# Fitting a minibinder to a MarR family regulator

The surface this binder covers is a patch of helices and adjoining loops on a MarR family transcriptional regulator.

Target sequence: MKSQDVGLMLKLICLQKQESRLKNQRNSFALASNIWWDWEAAEDLYTPTTNLLTPDTSVDDWLVERYSVRALAAETGISKSQVSLSLQDMISVGLVKRDRKLGVPRTNVKALFELIIYGLRYIFPTRSGELTRGIATSIGAPVLQGKLMGAGDVIPVWPDAKGNTKGQSVEPLFKTATYAVRRDPEMYALLALIDAVRIGQPRERNLASGMLMKQMEVTQ

Starting binder, 65 residues: NEEIEEKEREIRALKRELRRIAREIERLQENGEDPKAAKKLFFKYFGKHLQAKNELEFLKMQAAQ

This is the structural model for those sequences.
């Protein structure tokens, strides 16, 4: 298992949440007030993935295309061949299963959460580096709303020339994480909480774990 | 309930083994050694853990009937 496999499984969760909102015809802009970012020039033209761009496209056809290897690669920055291999590997382990109705890949949310909480910091440790400009993660991320920041704490960042935060560089979970979060703000929330679990002290990990569990829930 | 308790013991044992393998991966990485075989073993045992949890849920469903 590669760390990008976790990134892909998170993307599948985000897509399933978007699918659930679309089928329930919920207003996707009600979620915009909870969209988190830490980079300059956030595009005003970002369209929530719950919007239909072509009126004649069947909702099911549109949803199935979002889970294609091509679409997943474009959204995550993970190569098409690596997406295909990752899906095969995660299905063989039982972390991903195909939906019986649509045939789309579904993340086993409970199993992935357990892997993150009990295993991820050992299997995919992060490396710290110099102070740099980047995108805030872990305890300093906007999704945590300052709940874990103390006076004098150094903010962990993913290095990024257009990030809004100066802090201590940390290696993201996978190489294309900063690309992926720009295309899906919910990916940012998840990856930042996961870093708090990977890097944090016990109290920080515990709070982040509870928030992560709620953020990973697919509305039923 | 004896089957449920046996399965719960198996799951706890698998969790302990996963922790042991995870620490071995960390040790290999700190020493500059190749952790590939240990990561593969961790993933194999994680799969066994998932299967055991699925079996436990099945046993609990049967006991509730």
């Amino acid at each position: 298992m590669k760390s990008q496999d976790v990134g892909l499984m998170l993307k599948l969760i985000c897509l399933q949440k978007q699918e659930s909102r679309l089928k329930n015809q919920r207003n996707s802009f009600a979620l915009a007030s909870n969209i988190w970012w830490d980079w300059e020039a956030a595009e005003d033209l970002y369209t929530p993935t719950t919007n239909l761009l072509t009126p004649d496209t069947s909702v099911d056809d549109w949803l199935v295309e979002r889970y294609s290897v091509r679409a997943l690669a474009a959204e995550t920055g993970i190569s098409k061949s690596q997406v295909s291999l990752s899906l095969q590997d995660m299905i063989s382990v039982g972390l991903v299963k195909r939906d019986r109705k649509l045939g789309v890949p579904r993340t086993n949310v409970k199993a992935l959460f357990e892997l993150i909480i009990y295993g991820l910091r050992y299997i995919f440790p992060t490396r710290s580096g110099e102070l740099t400009r980047g995108i805030a993660t872990s305890i300093g991320a906007p999704v945590l709303q300052g709940k874990l920041m103390g006076a004098g704490d150094v903010i962990p960042v993913w290095p990024d020339a257009k990030g809004n935060t100066k802090g201590q560089s940390v290696e993201p979970l996978f190489k294309t994480a900063t690309y992926a979060v720009r295309r899906d703000p919910e990916m940012y929330a998840l990856l930042a909480l996961i870093d708090a679990v990977r890097i944090g002290q016990p109290r920080e990990r515990n709070l982040a774990s509870g928030m992560l569990m709620k953020q990973m829930e697919v509305t039923q | 309930n004896e089957e449920i308790e046996e399965k719960e013991r198996e799951i706890r044992a698998l969790k302990r083994e996963l922790r042991r393998i995870a620490r071995e991966i960390e040790r290999l990485q700190e020493n500059g050694e190749d952790p590939k075989a240990a990561k593969k073993l961790f993933f194999k045992y994680f799969g066994k853990h998932l299967q055991a949890k699925n079996e436990l849920e099945f046993l609990k469903m049967q006991a509730a009937q």

Each trial makes one or more swaps in the reference, the best design so far. All structures, and all verdicts on whether binding rises, falls or holds, are computed rather than measured.

## Trial 1: L50N

Is L50N predicted to make a stronger binder, a weaker one, or no difference? A weaker one. The swap puts a polar amide in place of a leucine on the binder's second helix. Neither design can be placed reliably on the target, so contacts cannot explain the loss.

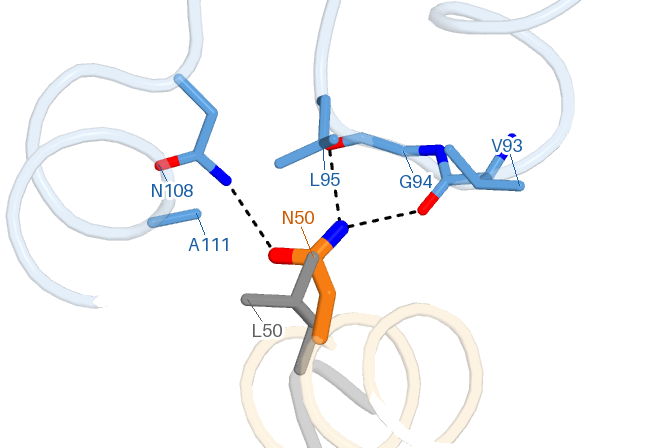
L50N beside target G94, L95 and A111, with the old side chain gray, the new one orange and target residues blue. Only one of the repeated predictions is pictured each time, with dashes for its possible hydrogen bonds; some don't hold up in repeat predictions, and the text doesn't count them.

## Trial 2: F46I

Is the F46I variant a poorer binder than the reference? Yes, it is predicted to be poorer. A flat ring on the second helix becomes a smaller, branched side chain. Shape may matter, but neither design has a dependable pose to show how. The starting design remains the reference.

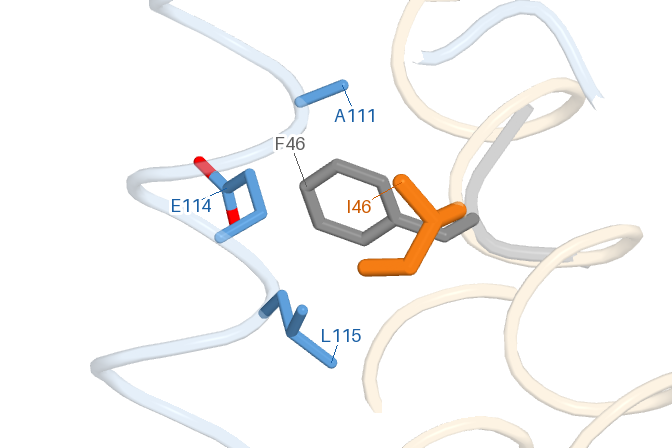
F46I near target A111, E114 and L115, with the old binder laid onto the new pose.

## Trial 3: G47I

Does G47I compromise binding? No, predicted binding improves. The binder now takes a definite position, with I47 on its second helix resting against target V93. Glycine has no side chain, so isoleucine plausibly supplies a missing hydrophobic contact, and may also steady the helix. G47I is carried forward.

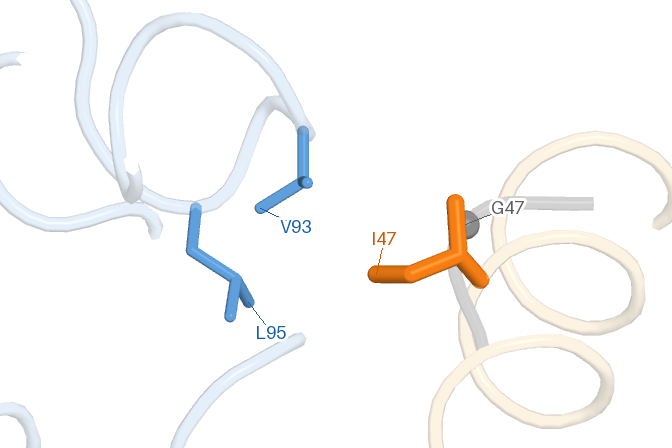
G47I beside target V93 and L95.

## Trial 4: F42H

Would the F42H variant be preferred for engaging the target? No, the reference is predicted to bind far better. F42, on the binder's second helix, lies against target G119 and I123. Histidine's smaller, more polar ring probably suits that nonpolar spot badly, and the variant has no settled placement.

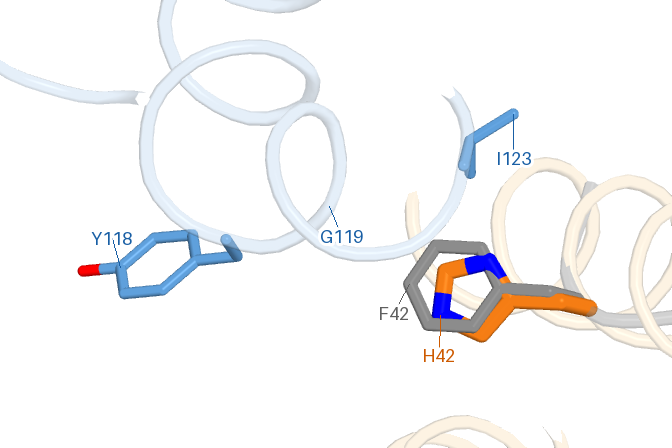
F42H laid onto the earlier pose, near target Y118, G119 and I123.

## Trial 5: F42L

Does the F42L variant bind less or more avidly than the reference? Less avidly, by prediction, and its position becomes uncertain. Leucine is hydrophobic too, so covering target G119 and I123 seems to call for phenylalanine's breadth as well as its oily character. The binder keeps F42.

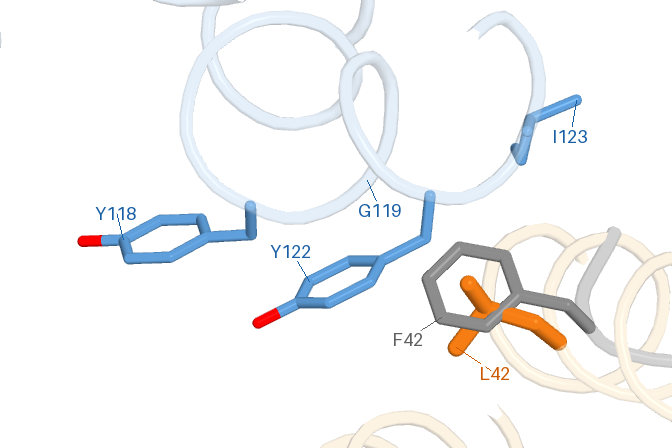
F42L among target Y118, G119, Y122 and I123.

## Trial 6: F46Y

Could F46Y give the binder a tighter hold? No, the modelled hold is far looser. Binder F46 packs against target E114 and L115, whereas the variant finds no reliable fit. Tyrosine adds only a hydroxyl, which suggests that the site lacks either room or a hydrogen-bond partner for it.

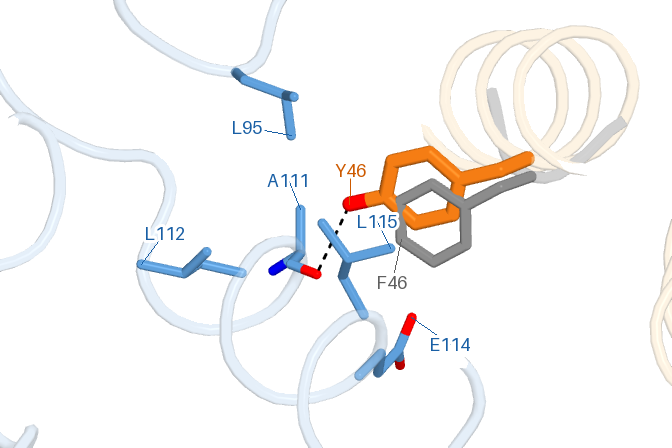
F46Y near target L95, A111, E114 and L115.

## Trial 7: K53F

Where does K53F belong: stronger binder, weaker binder, or no change? Weaker, in the prediction. K53, on the binder's second helix, forms a salt bridge with target E114. An uncharged ring cannot replace that pairing, which may be why the variant lacks a clear pose.

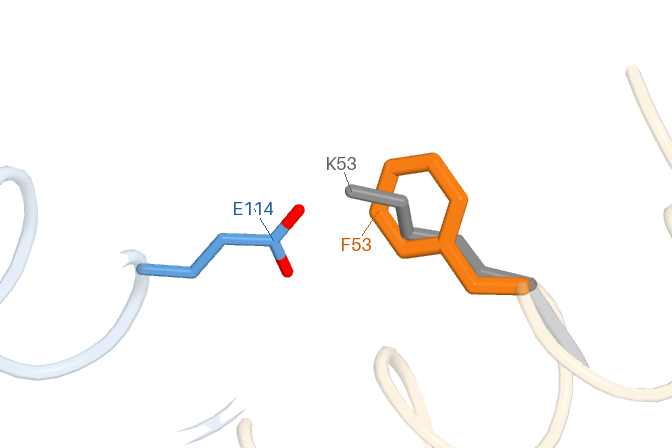
K53F laid onto the earlier pose, beside target E114.

## Trial 8: F46S

Does F46S make a poorer binder than the reference? Yes, a far poorer one is predicted, with no trustworthy placement. Small, polar serine presumably leaves bare the surface of target E114 and L115 that the ring covers.

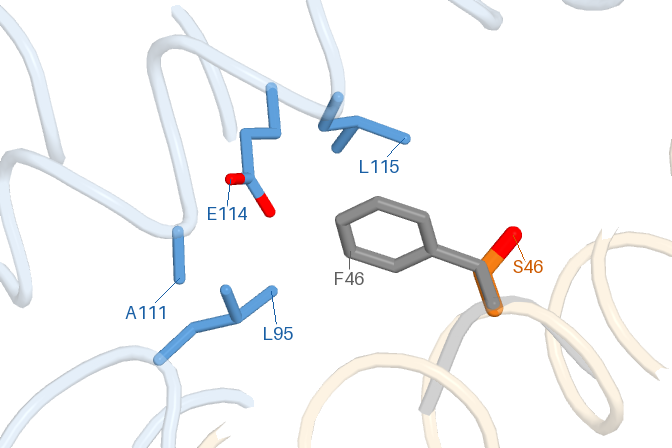
F46S laid onto the earlier pose, near target A111, E114 and L115.

## Trial 9: I47M

Is binding compromised by I47M? Yes, computed binding falls sharply. Binder I47 sits against target V93, while the methionine variant has no defined position. Both side chains are nonpolar, so isoleucine's compact, branched shape probably fits better than a long, flexible one.

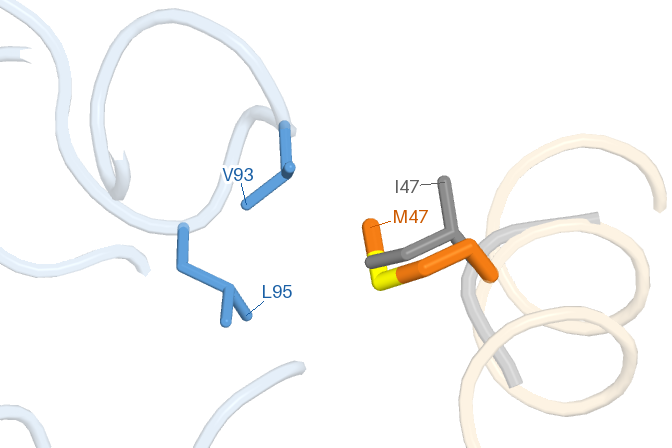
I47M beside target V93 and L95.

## Trial 10: E26N + I47Q

Would E26N + I47Q be preferred over the reference? No, the reference is expected to bind better. E26, on the binder's first helix, leans on target Y122, and binder I47 on target V93. The variant cannot be positioned with confidence. A polar glutamine facing valine is a plausible cost, but either swap could be responsible.

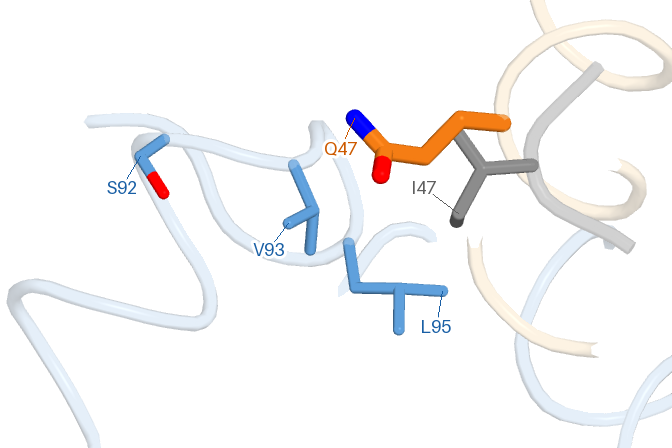
I47Q near target S92, V93 and L95.

## Trial 11: F46L

Will the F46L variant bind less or more avidly? Far less avidly, the prediction says, and no firm pose emerges. Leucine is nonpolar but lacks the flat face that binder F46 offers target E114 and L115. With isoleucine, tyrosine and serine also losing, this site appears to need an unadorned aromatic ring.

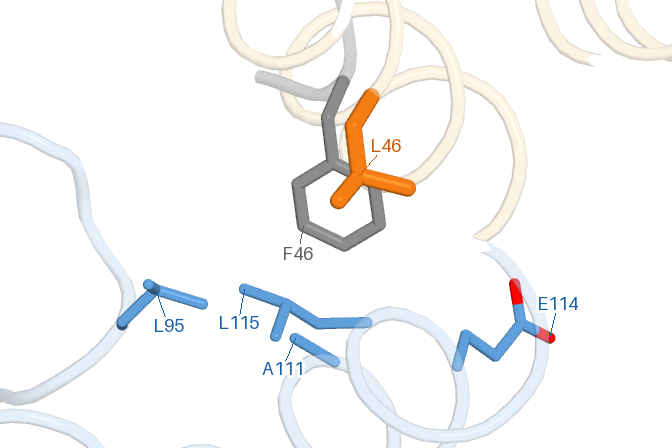
F46L among target L95, A111, E114 and L115.

## Trial 12: Q29E + F46Q

Could Q29E + F46Q tighten the binder's hold? No, the predicted hold is much looser. Q29, on the binder's first helix, only grazes target Y122 and P125, while binder F46 presses on target E114 and L115. The variant's placement is unresolved. Earlier trials make the lost ring the likelier cause, though the added charge is not tested alone.

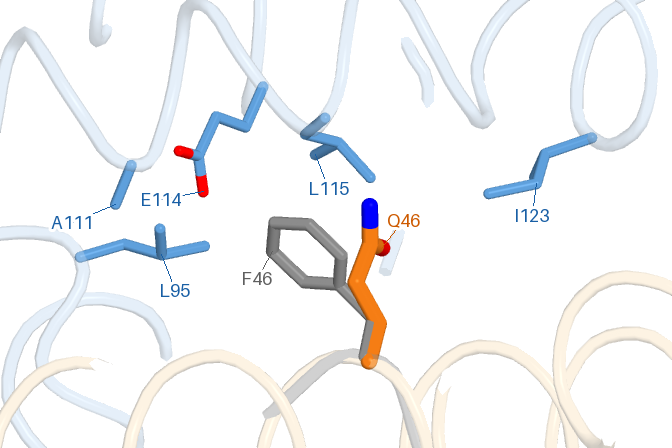
F46Q laid onto the earlier pose, near target E114, L115 and I123.

## Trial 13: Q29R

Which bin suits Q29R: stronger, weaker or unchanged? Stronger, as computed. Where glutamine only brushes the target, binder R29 donates a hydrogen bond to the backbone of target Y122 and lies against P125. Arginine's extra reach probably closes the gap. Q29R joins G47I in the reference.

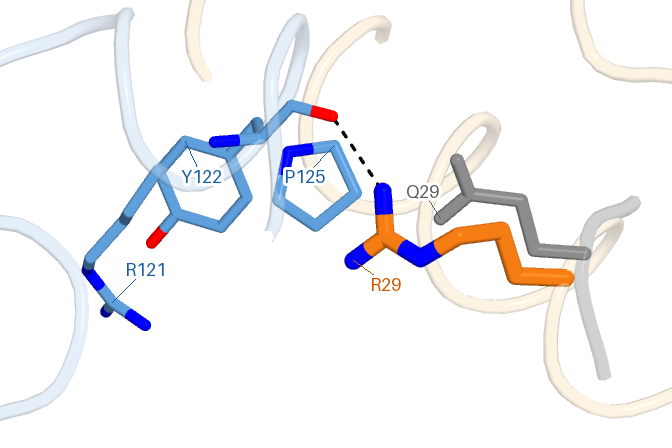
Q29R beside target R121, Y122 and P125.

## Trial 14: A22I

Is the A22I variant a poorer binder? No, it is predicted to be better. Both side chains reach target Y122 from the binder's first helix, but isoleucine likely covers more of the ring. Other contacts shift too: binder F43 leaves target V93 and L95 for I123, and binder F42 loses target G119. A22I is kept.

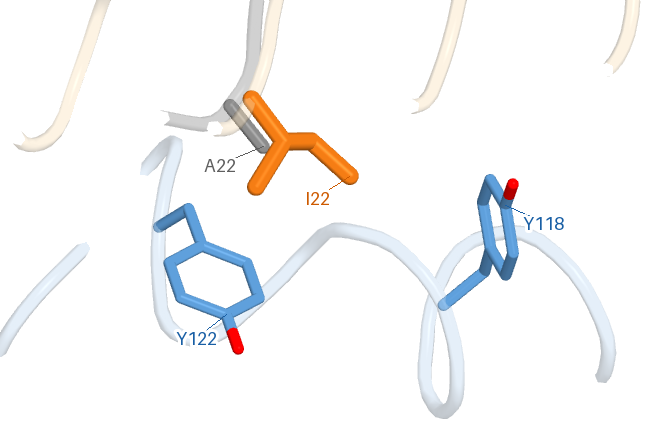
A22I beside target Y118 and Y122.

## Trial 15: E26R + F46G

Does E26R + F46G compromise binding? Yes, severely, according to the prediction. In the reference, binder E26 meets target Y122 and binder F46 meets target L115, but the variant has no dependable pose. Glycine removes the ring and may loosen the helix, although its effect cannot be separated from that of the charge reversal.

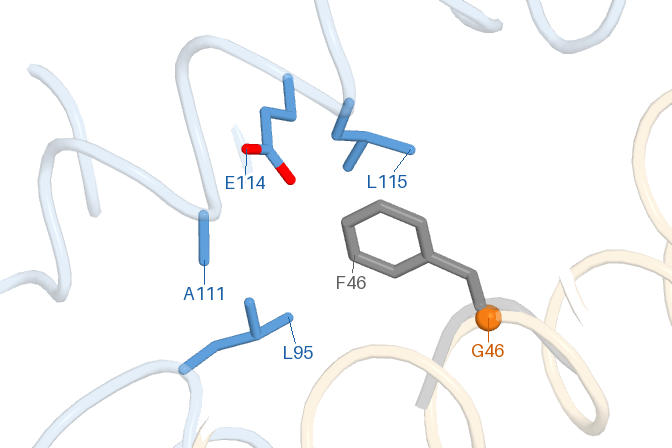
F46G laid onto the earlier pose, near target A111, E114 and L115.

## Trial 16: K15W + K39Q

Would K15W + K39Q be the better choice for engaging the target? Yes, it is modelled to bind better. On the binder's first helix, K15 scarcely reaches target Y118, whereas the broad ring of W15 packs against it. On the second helix, Q39 keeps lysine's packing on target I123 but moves its hydrogen bond from the backbone of I123 to that of Y122.

Binder I25, F42 and F43 pick up target Y122, G119 and L95 respectively, while binder R29 loses its hydrogen bond and F43 leaves target I123. The aromatic pairing may help, but neither swap is isolated. Both are carried forward.

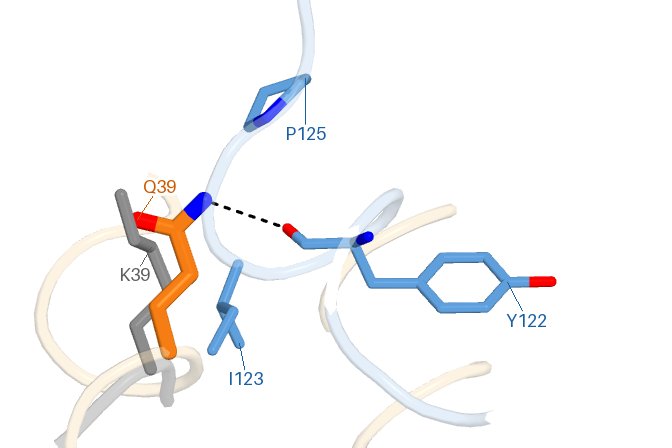
K39Q beside target Y122, I123 and P125.

## Trial 17: F43I + H49K + L50V

Does F43I + H49K + L50V bind less or more avidly than the reference? More avidly, by computation. All three swaps lie on the binder's second helix. F43 touches target M1, V93 and L95, while I43 touches M1 and I123. Binder H49 has no steady partner, but positively charged K49 forms a salt bridge with target E114. Binder V50 retains leucine's contact with target A111 and adds G94 and L95.

Elsewhere, binder W15 gains packing on target E114, and binder E26 a hydrogen bond to target Y122. Binder I47 loses target L95, and binder K53 comes near the like-charged target K110. The smaller side chains may let the helix settle closer, but no single swap can take the credit. All three are kept.

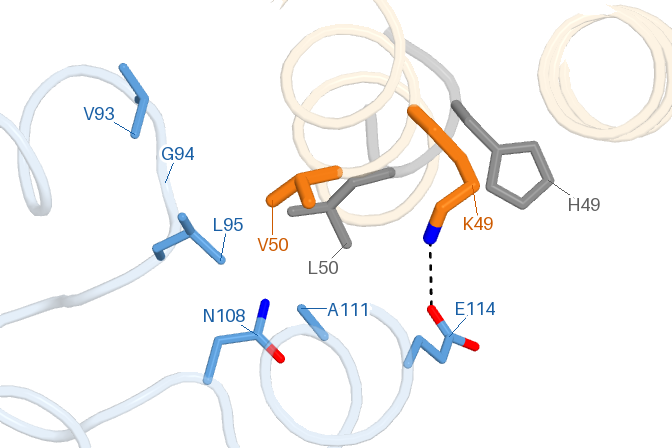
L50V and H49K near target G94, L95, A111 and E114.

## Trial 18: K53E

Could K53E give a tighter hold? No, the predicted hold stays similar. Binder E53 turns the like-charge encounter with target K110 into a salt bridge, but sits near the negative target E114, and binder V50 loses target G94. Gains and costs plausibly cancel. The reference keeps K53.

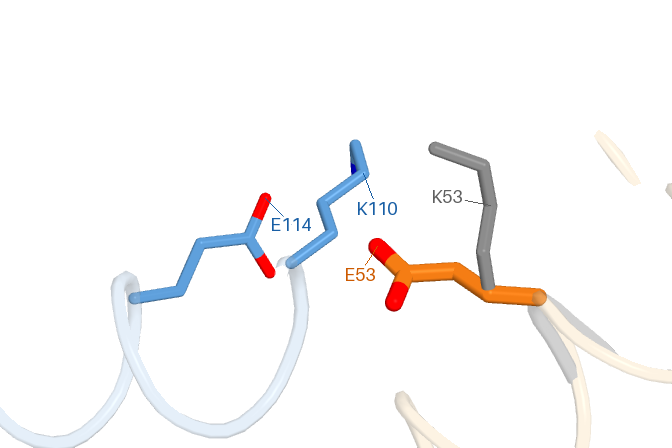
K53E beside target K110 and E114.

## The resulting design

The best design is that of trial 17, which carries K15W + A22I + Q29R + K39Q + F43I + G47I + H49K + L50V. It is predicted to bind far better than the start, through a confidently modelled interface.

Final sequence: NEEIEEKEREIRALWRELRRIIREIERLRENGEDPKAAQKLFIKYFIKKVQAKNELEFLKMQAAQ

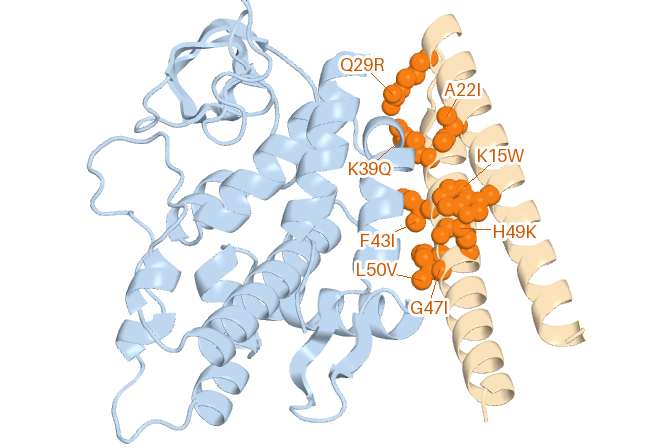
The whole final complex, with the target pale blue, the binder pale orange and side chains that differ from the start as orange spheres.

## What this target wants

The predictions favor a closely shaped nonpolar stripe along the binder's second helix: phenylalanine at 42 against target G119 and I123, phenylalanine at 46 against E114 and L115, and isoleucine at 47 against V93. Branched side chains at binder positions 43 and 50, with a lysine at 49 facing target E114, are favored as a group. Binder N54, never swapped, adds hydrogen bonds to target N108 and the backbone of G94.

On the first helix, they favor isoleucine at 22 over target Y122 and a long arginine at 29 by target P125. Tryptophan at 15, over target Y118, is supported only together with glutamine at 39.

They argue against replacing either phenylalanine, even with a similar residue, and against glycine or methionine at 47. At binder position 53, phenylalanine loses out where it removes a salt bridge, while lysine and glutamate fare alike once the side chain sits between the target's opposite charges, K110 and E114.